Client: The target is a YciI family protein from Demequina.

Target sequence: MPAFLIAAHHRGDNPFNLAVDKDPVWADLVALDTDLREAGALIFSRGLHGPDATVSMRIASDLTLAEAPGPLQDEEHWLSGMWLLECADMDEALAWGRRAARAHRCDVEVRPFQGPIPGLTEAAHRASGR

Starting nanobody: QVQLQESGGGLVQAGGSLRLSCTTSGLTSSINAVSWFRQAPGEEREFVGAILLVFGGTDYADSVKGRFTISRDNAKNTFYLQMNSLKTEDTAVYYCAAIKGTKPRTPEEYDYWGQGTQVTVSS

Modelled complex:
Amino acid sequence: MPAFLIAAHHRGDNPFNLAVDKDPVWADLVALDTDLREAGALIFSRGLHGPDATVSMRIASDLTLAEAPGPLQDEEHWLSGMWLLECADMDEALAWGRRAARAHRCDVEVRPFQGPIPGLTEAAHRASGR
Amino acid sequence: QVQLQESGGGLVQAGGSLRLSCTTSGLTSSINAVSWFRQAPGEEREFVGAILLVFGGTDYADSVKGRFTISRDNAKNTFYLQMNSLKTEDTAVYYCAAIKGTKPRTPEEYDYWGQGTQVTVSS
Repeated sequence: MPAFLIAAHHRGDNPFNLAVDKDPVWADLVALDTDLREAGALIFSRGLHGPDATVSMRIASDLTLAEAPGPLQDEEHWLSGMWLLECADMDEALAWGRRAARAHRCDVEVRPFQGPIPGLTEAAHRASGR
Repeated sequence: QVQLQESGGGLVQAGGSLRLSCTTSGLTSSINAVSWFRQAPGEEREFVGAILLVFGGTDYADSVKGRFTISRDNAKNTFYLQMNSLKTEDTAVYYCAAIKGTKPRTPEEYDYWGQGTQVTVSS
């Protein structure tokens, strides 16, 4: 079964950042998590710390590294979390992606993995007790 | 059966640090967060912070933000509250609790509670 990344990205004017009460966001994330697990689609999900906790490393053609505080992308958008899914196809992954964007109130990218990873779900379930 | 037990409370000087532990057993996939609350004599239970087991984020009361940190050690089935820069106002009985619902700041929504551990911050 193919695997997909749903990558959540924050920007300063996300509905998430503008919401005063976060309880509805968390309720929607819980509902999404429940539905993903019931469908057998969730490998794992996790939020990430923001740009202040990020260090980027840029590699030159001579393989030297330049390290700097902050993300590789501009500071207006940054990767803030992810879901790893195993589901039937891209259409199903996009449906989950729309749910995830609405639940988290943030922008998402949906991107397939290179090839199926059947053993990943089994290993992830052993490692990621909730 | 979900069980929670706090430990690590005690007497500490203002400005000091203390780490509380919440040892858990029987946590099921229906548990959405584990949180710390505190209660000073004559006061209502006050939210301190939560670790959200869905998506993994943390949430803190404004009064402790930047000073307190919640973490989890899955291998030991234990949640921690690291308390730094302690103030006399932090003196209270500290409780860990687990919730099946979706309102982690609301003590009335919590399904399971530990017995509490006393923290006393002296000047």

Consultant: Every structure and outcome here comes from computational prediction rather than measurement.

Client: Does the binder variant G101R retain, exceed or fall short of the starting design's binding?

Consultant: It is predicted to fall far short. G101, in CDR3, only grazes target W26, and with arginine no reliable binding position emerges. The loop may need glycine's small size or flexibility.

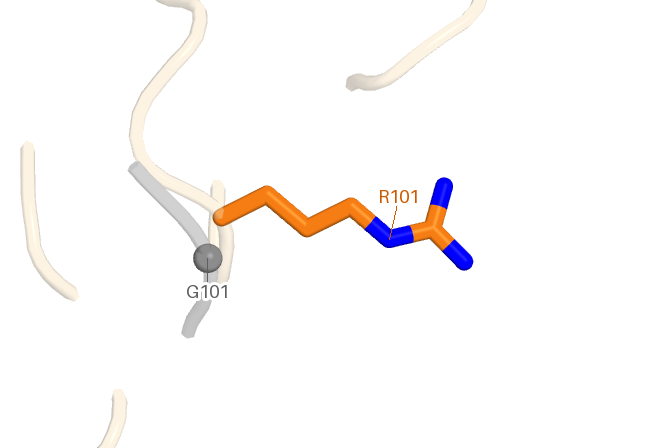
G101R, with no target residue near enough to draw; close-ups show old side chains in gray, new ones in orange and target residues in blue. In every panel, a dashed line is a polar contact in that particular model; the text goes by what most predictions agree on, which may be fewer bonds.

Client: Would S29R with P104L be a gain or a loss?

Consultant: A predicted gain, and this variant becomes the current lead. In CDR1, a backbone hydrogen bond from S29 to target R130 gives way to a bond from R29 to the backbone of target S128. In CDR3, leucine rests on target W26, as proline does. The binder shifts, bringing L52 against target L29 and D59 against target W26, while N32 leaves target W26 and F55 leaves target S45. Neither mutation can take sole credit.

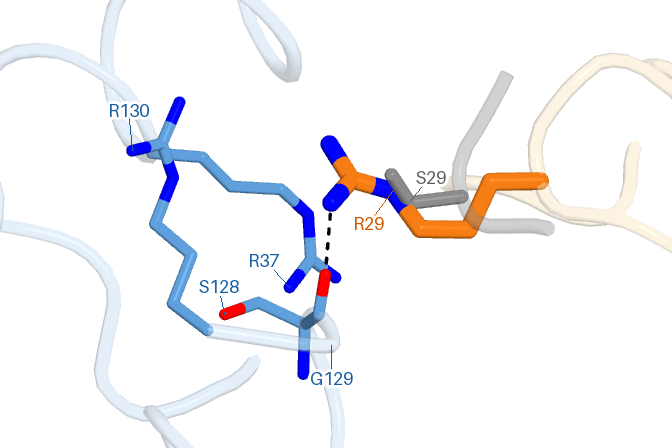
S29R with target R37, S128, G129 and R130.

Client: What would you anticipate from V54I?

Consultant: A decline in predicted binding. V54, in CDR2, lies against V30 and D33 on a target helix. Isoleucine keeps both, reaches target L29 and adds a backbone hydrogen bond to target S45, so the contacts don't explain the decline.

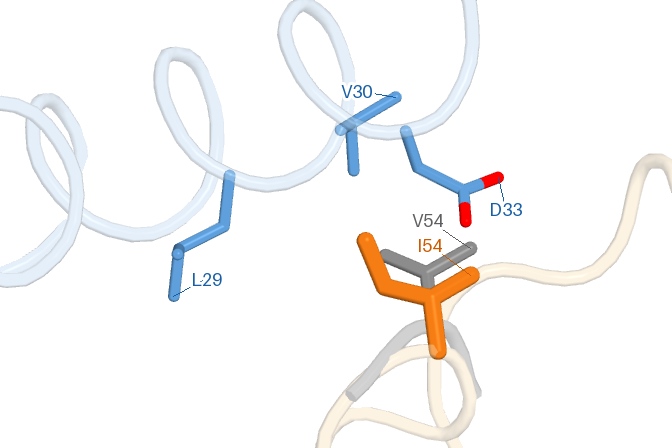
V54I with target L29, V30 and D33.

Client: Does L53D with F55R gain or lose affinity against the current lead?

Consultant: It loses predicted affinity. In CDR2, F55 nestles among target R46, G47, G81, M82, W83 and H104. Arginine keeps the backbone pairing with target G47 and adds hydrogen bonds to target S45 and M82, but packs less widely. L53 has no consistent partner, and aspartate merely brushes target R46. Burying a charge at position 55 may be costly, though either mutation could be responsible.

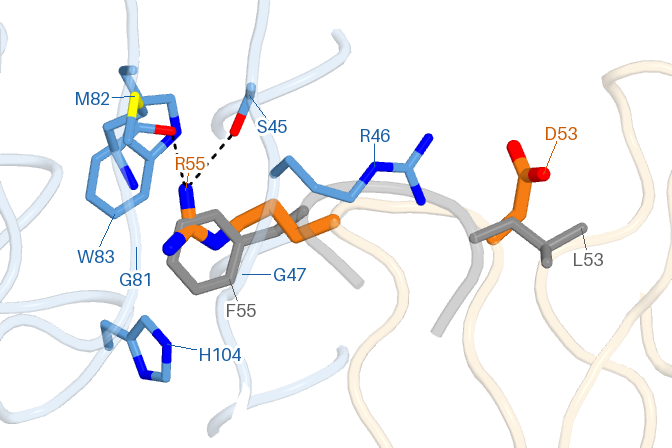
F55R and L53D with target S45, R46, G47, G81, M82, W83 and H104.

Client: Which way does R29S with L52I shift affinity?

Consultant: Downward; predicted affinity drops. Restoring serine removes the hydrogen bond to target S128, while isoleucine in CDR2 keeps target W26 but loses target L29. These losses seem to outweigh new contacts from F55 to target S45 and from the L104 backbone to target D23.

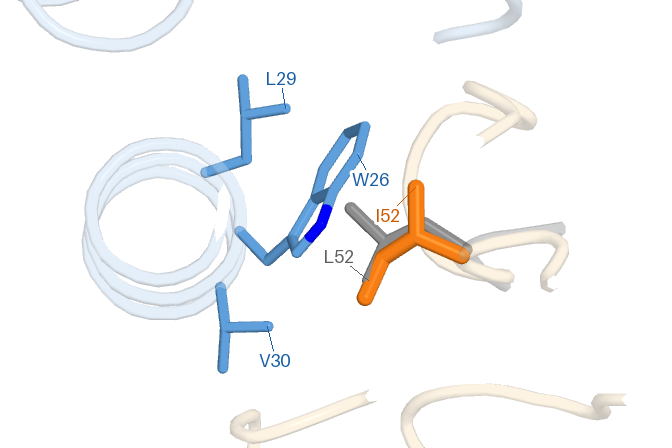
L52I with target W26, L29 and V30.

Client: Could L52Q with T102K give a tighter hold?

Consultant: No, a far looser hold is predicted, with no dependable docking. In the current lead, L52 touches target W26 and L29, and T102 in CDR3 touches target W26 and A27. A polar amide and a long, charged side chain plausibly suit this greasy helix face poorly.

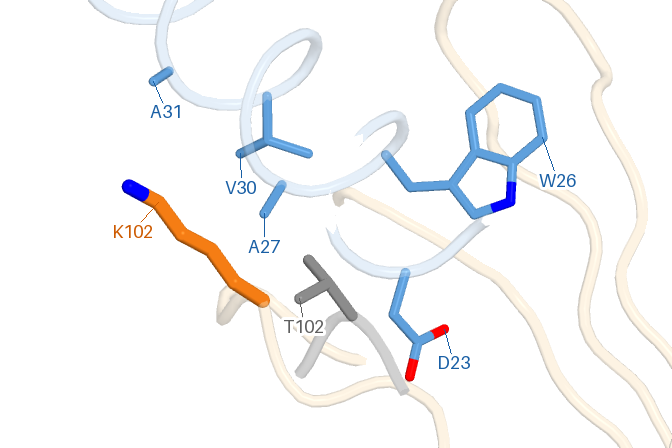
T102K with target D23, W26, A27, V30 and A31.

Client: Does F55H with K103Y match, exceed or fall short of the current lead?

Consultant: It falls far short in the predictions, and cannot be placed with confidence. Histidine is more polar than the phenylalanine lying against target W83, and tyrosine removes a positive CDR3 charge beside target D23. Either could hurt.

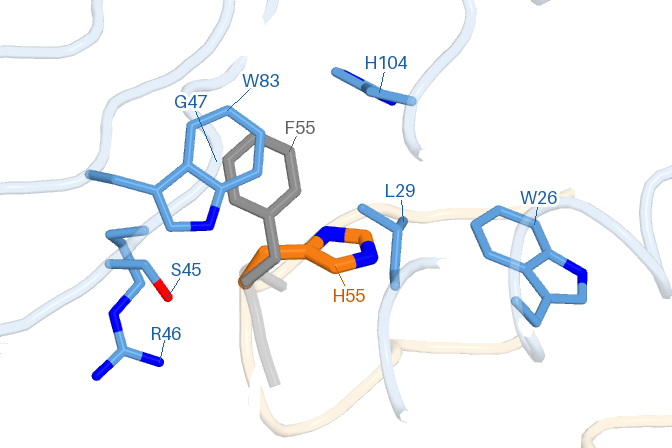
F55H laid onto the current lead's pose, with target W26, L29, S45, R46, G47, W83 and H104.

Client: Is G56N a gain or a loss?

Consultant: Neither one, as modelled, so glycine stays. G56, in CDR2, skims target G47. Asparagine leans on target R46, and F55 picks up target S45, without evident benefit.

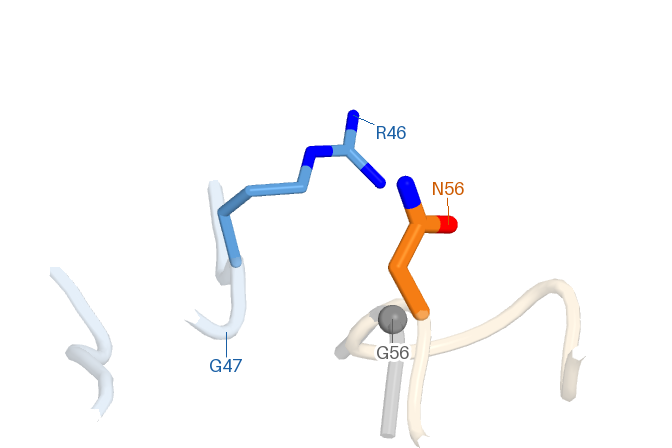
G56N with target R46 and G47.

Client: What would you expect from G56Q with L104W?

Consultant: A steep decline in predicted binding, with no trustworthy complex. Since position 56 tolerates the similar asparagine, suspicion falls on tryptophan, which may be too bulky where L104 meets target W26. That remains an inference.

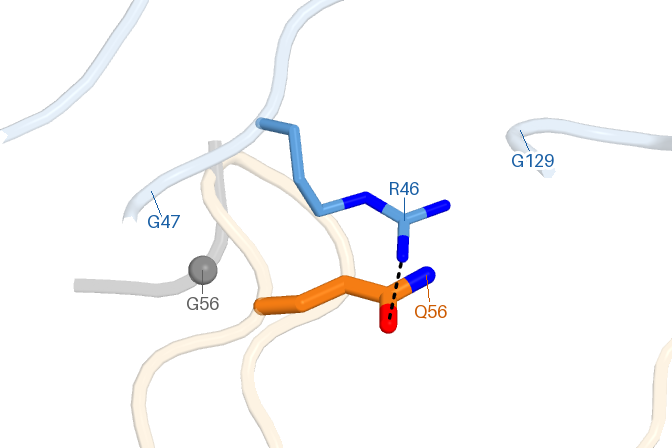
G56Q with target R46, G47 and G129.

Client: Does G56R gain or lose affinity?

Consultant: Neither; predicted affinity is about the same, and the current lead stands. Arginine lies along target R46 and hydrogen-bonds to the backbone of target R130. It also puts a positive charge beside target R46 as binder R72 moves away, so the effects may cancel.

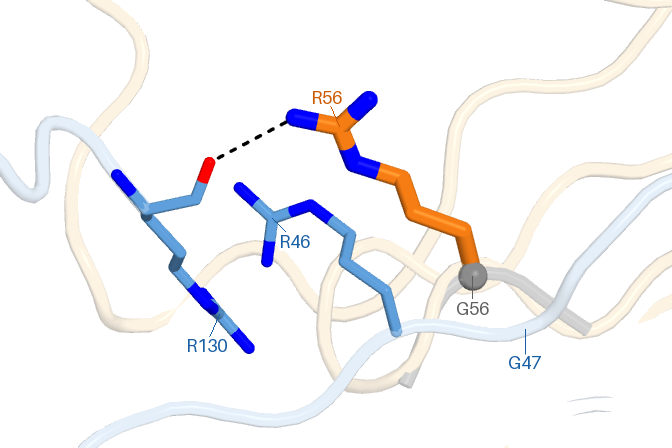
G56R with target R46, G47 and R130.

Client: In which direction does L53E move affinity?

Consultant: Downward, by prediction. Leucine has no stable contact to lose, glutamate only grazes target R46, and framework R72 no longer sits near that like charge. The contacts leave this drop unexplained.

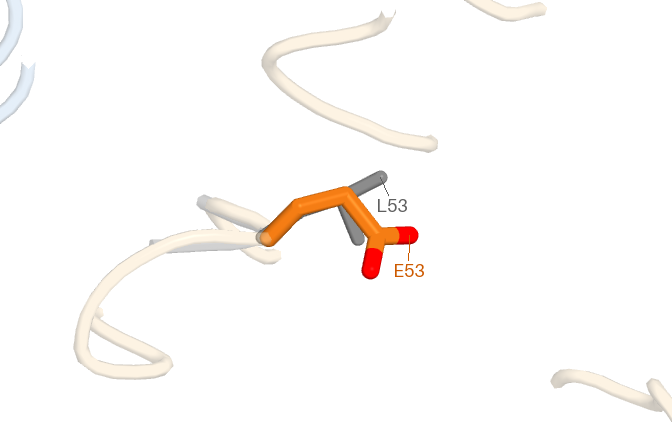
L53E, with no target residue near enough to draw.

Client: Could N32Y with K100S tighten the hold?

Consultant: No, the computed hold is much looser, and the placement is uncertain. N32, in CDR1, sits against target V30, where tyrosine may not fit. K100 has no lasting target contact, though it might support the shape of CDR3.

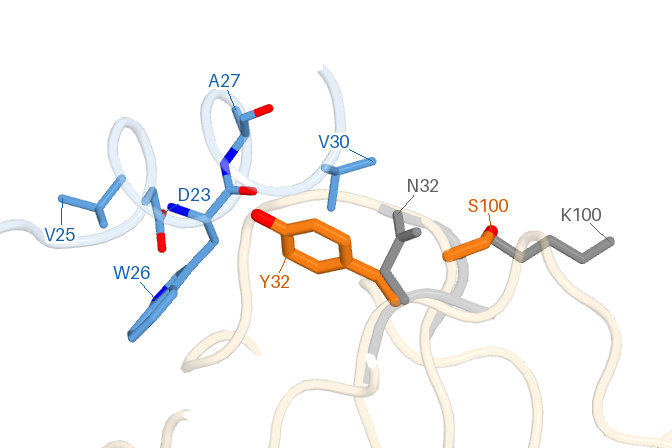
N32Y and K100S laid onto the current lead's pose, with target D23, V25, W26, A27 and V30.

Client: Does F55T with K103H retain, exceed or fall short of the current lead's binding?

Consultant: It is expected to fall far short, with no convincing arrangement on the target. Threonine is probably too short and polar to replace phenylalanine against target W83, and mostly neutral histidine may partner target D23 less well than lysine. The two effects can't be separated.

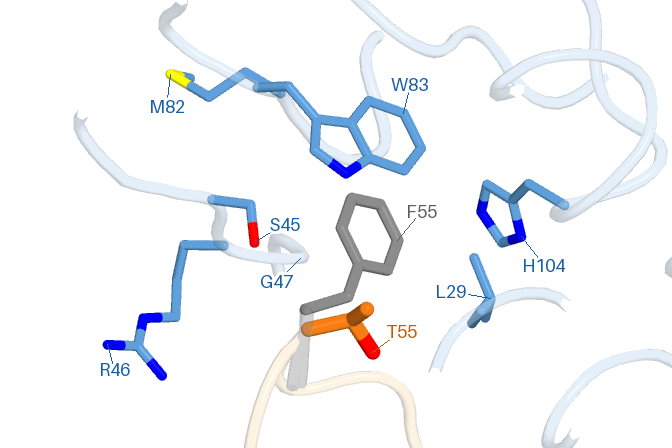
F55T laid onto the current lead's pose, with target L29, S45, R46, G47, M82, W83 and H104.

Client: Would F55M be a gain or a loss?

Consultant: A predicted gain, making this variant the current lead. Methionine keeps target G81 and W83 and adds target S45, while giving up phenylalanine's other contacts, including the backbone pairing with target G47. A flexible, nonpolar chain may fit these target strands better than a rigid ring, though the contacts alone don't show why.

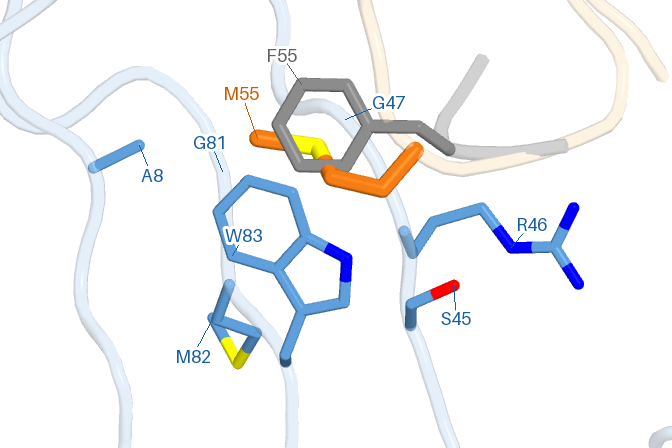
F55M with target A8, S45, R46, G47, G81, M82 and W83.

Client: With M55 in place, what would you anticipate from L53E?

Consultant: A large decline in predicted binding. Here L53 lightly touches target R46 and R130; glutamate keeps only the former, which M55 now also contacts. Such small changes hardly explain it, but every acidic replacement at position 53 fares worse, hinting that leucine helps organize CDR2.

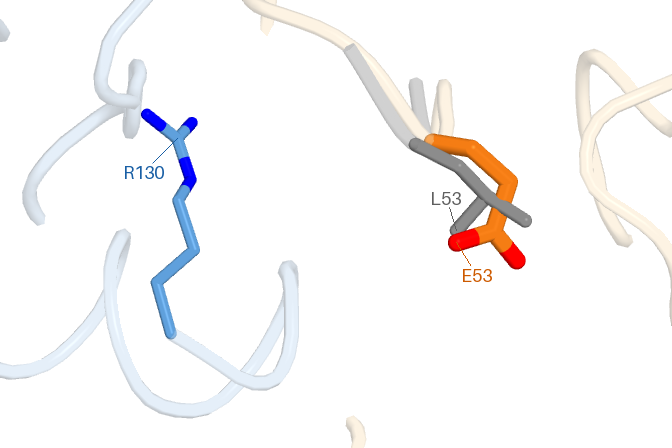
L53E with target R130.

Client: Does G57M gain or lose affinity?

Consultant: Neither; modelled affinity is roughly conserved, so glycine stays. G57, in CDR2, has no regular partner, whereas methionine reaches target F16, W26 and H104. Meanwhile M55 trades target G81 for target R46 and backbone pairing with target G47. That rearrangement may offset the added packing.

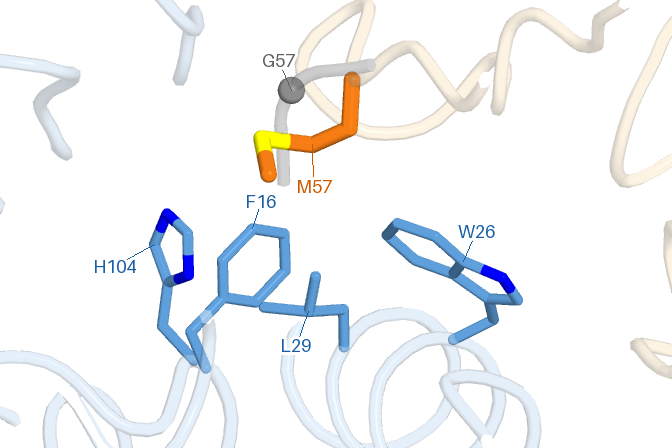
G57M with target F16, W26, L29 and H104.

Client: Which design is best overall?

Consultant: The one carrying S29R, F55M and P104L. Its predicted binding is far better than the starting design's, and its interface is modelled with moderate confidence.

Final sequence: QVQLQESGGGLVQAGGSLRLSCTTSGLTRSINAVSWFRQAPGEEREFVGAILLVMGGTDYADSVKGRFTISRDNAKNTFYLQMNSLKTEDTAVYYCAAIKGTKLRTPEEYDYWGQGTQVTVSS

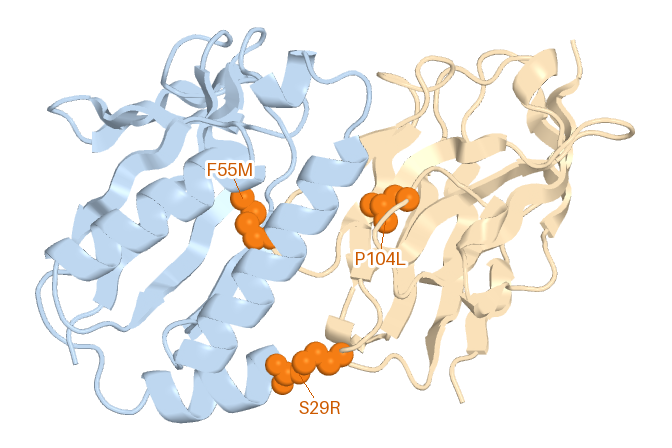
The whole final complex, with the target pale blue, the binder pale orange and the side chains that differ from the start as orange spheres.

Client: What does this target want from a binder?

Consultant: The predictions favor moderately sized, largely nonpolar side chains on two surfaces. On the helix, target W26 is surrounded by binder L52, D59, T102 and L104. Binder N32 and V54 cover target V30, with valine preferred to isoleucine, and binder K103 offers a positive charge to target D23. On the strands around target G81 and W83, binder position 55 does best with methionine, followed by phenylalanine.

Binder R29 and L104 are favored as a pair, although R29 ends up near a like charge, target R37. Binder positions 56 and 57 accept some larger residues without benefit, so extra contact is not enough.

The predictions disfavor arginine at binder position 101 and acids at 53. Less certainly, because the mutations come in pairs, they also argue against polar or charged residues at 52 and 55, lysine at 102, and bulky aromatics at 32 and 104.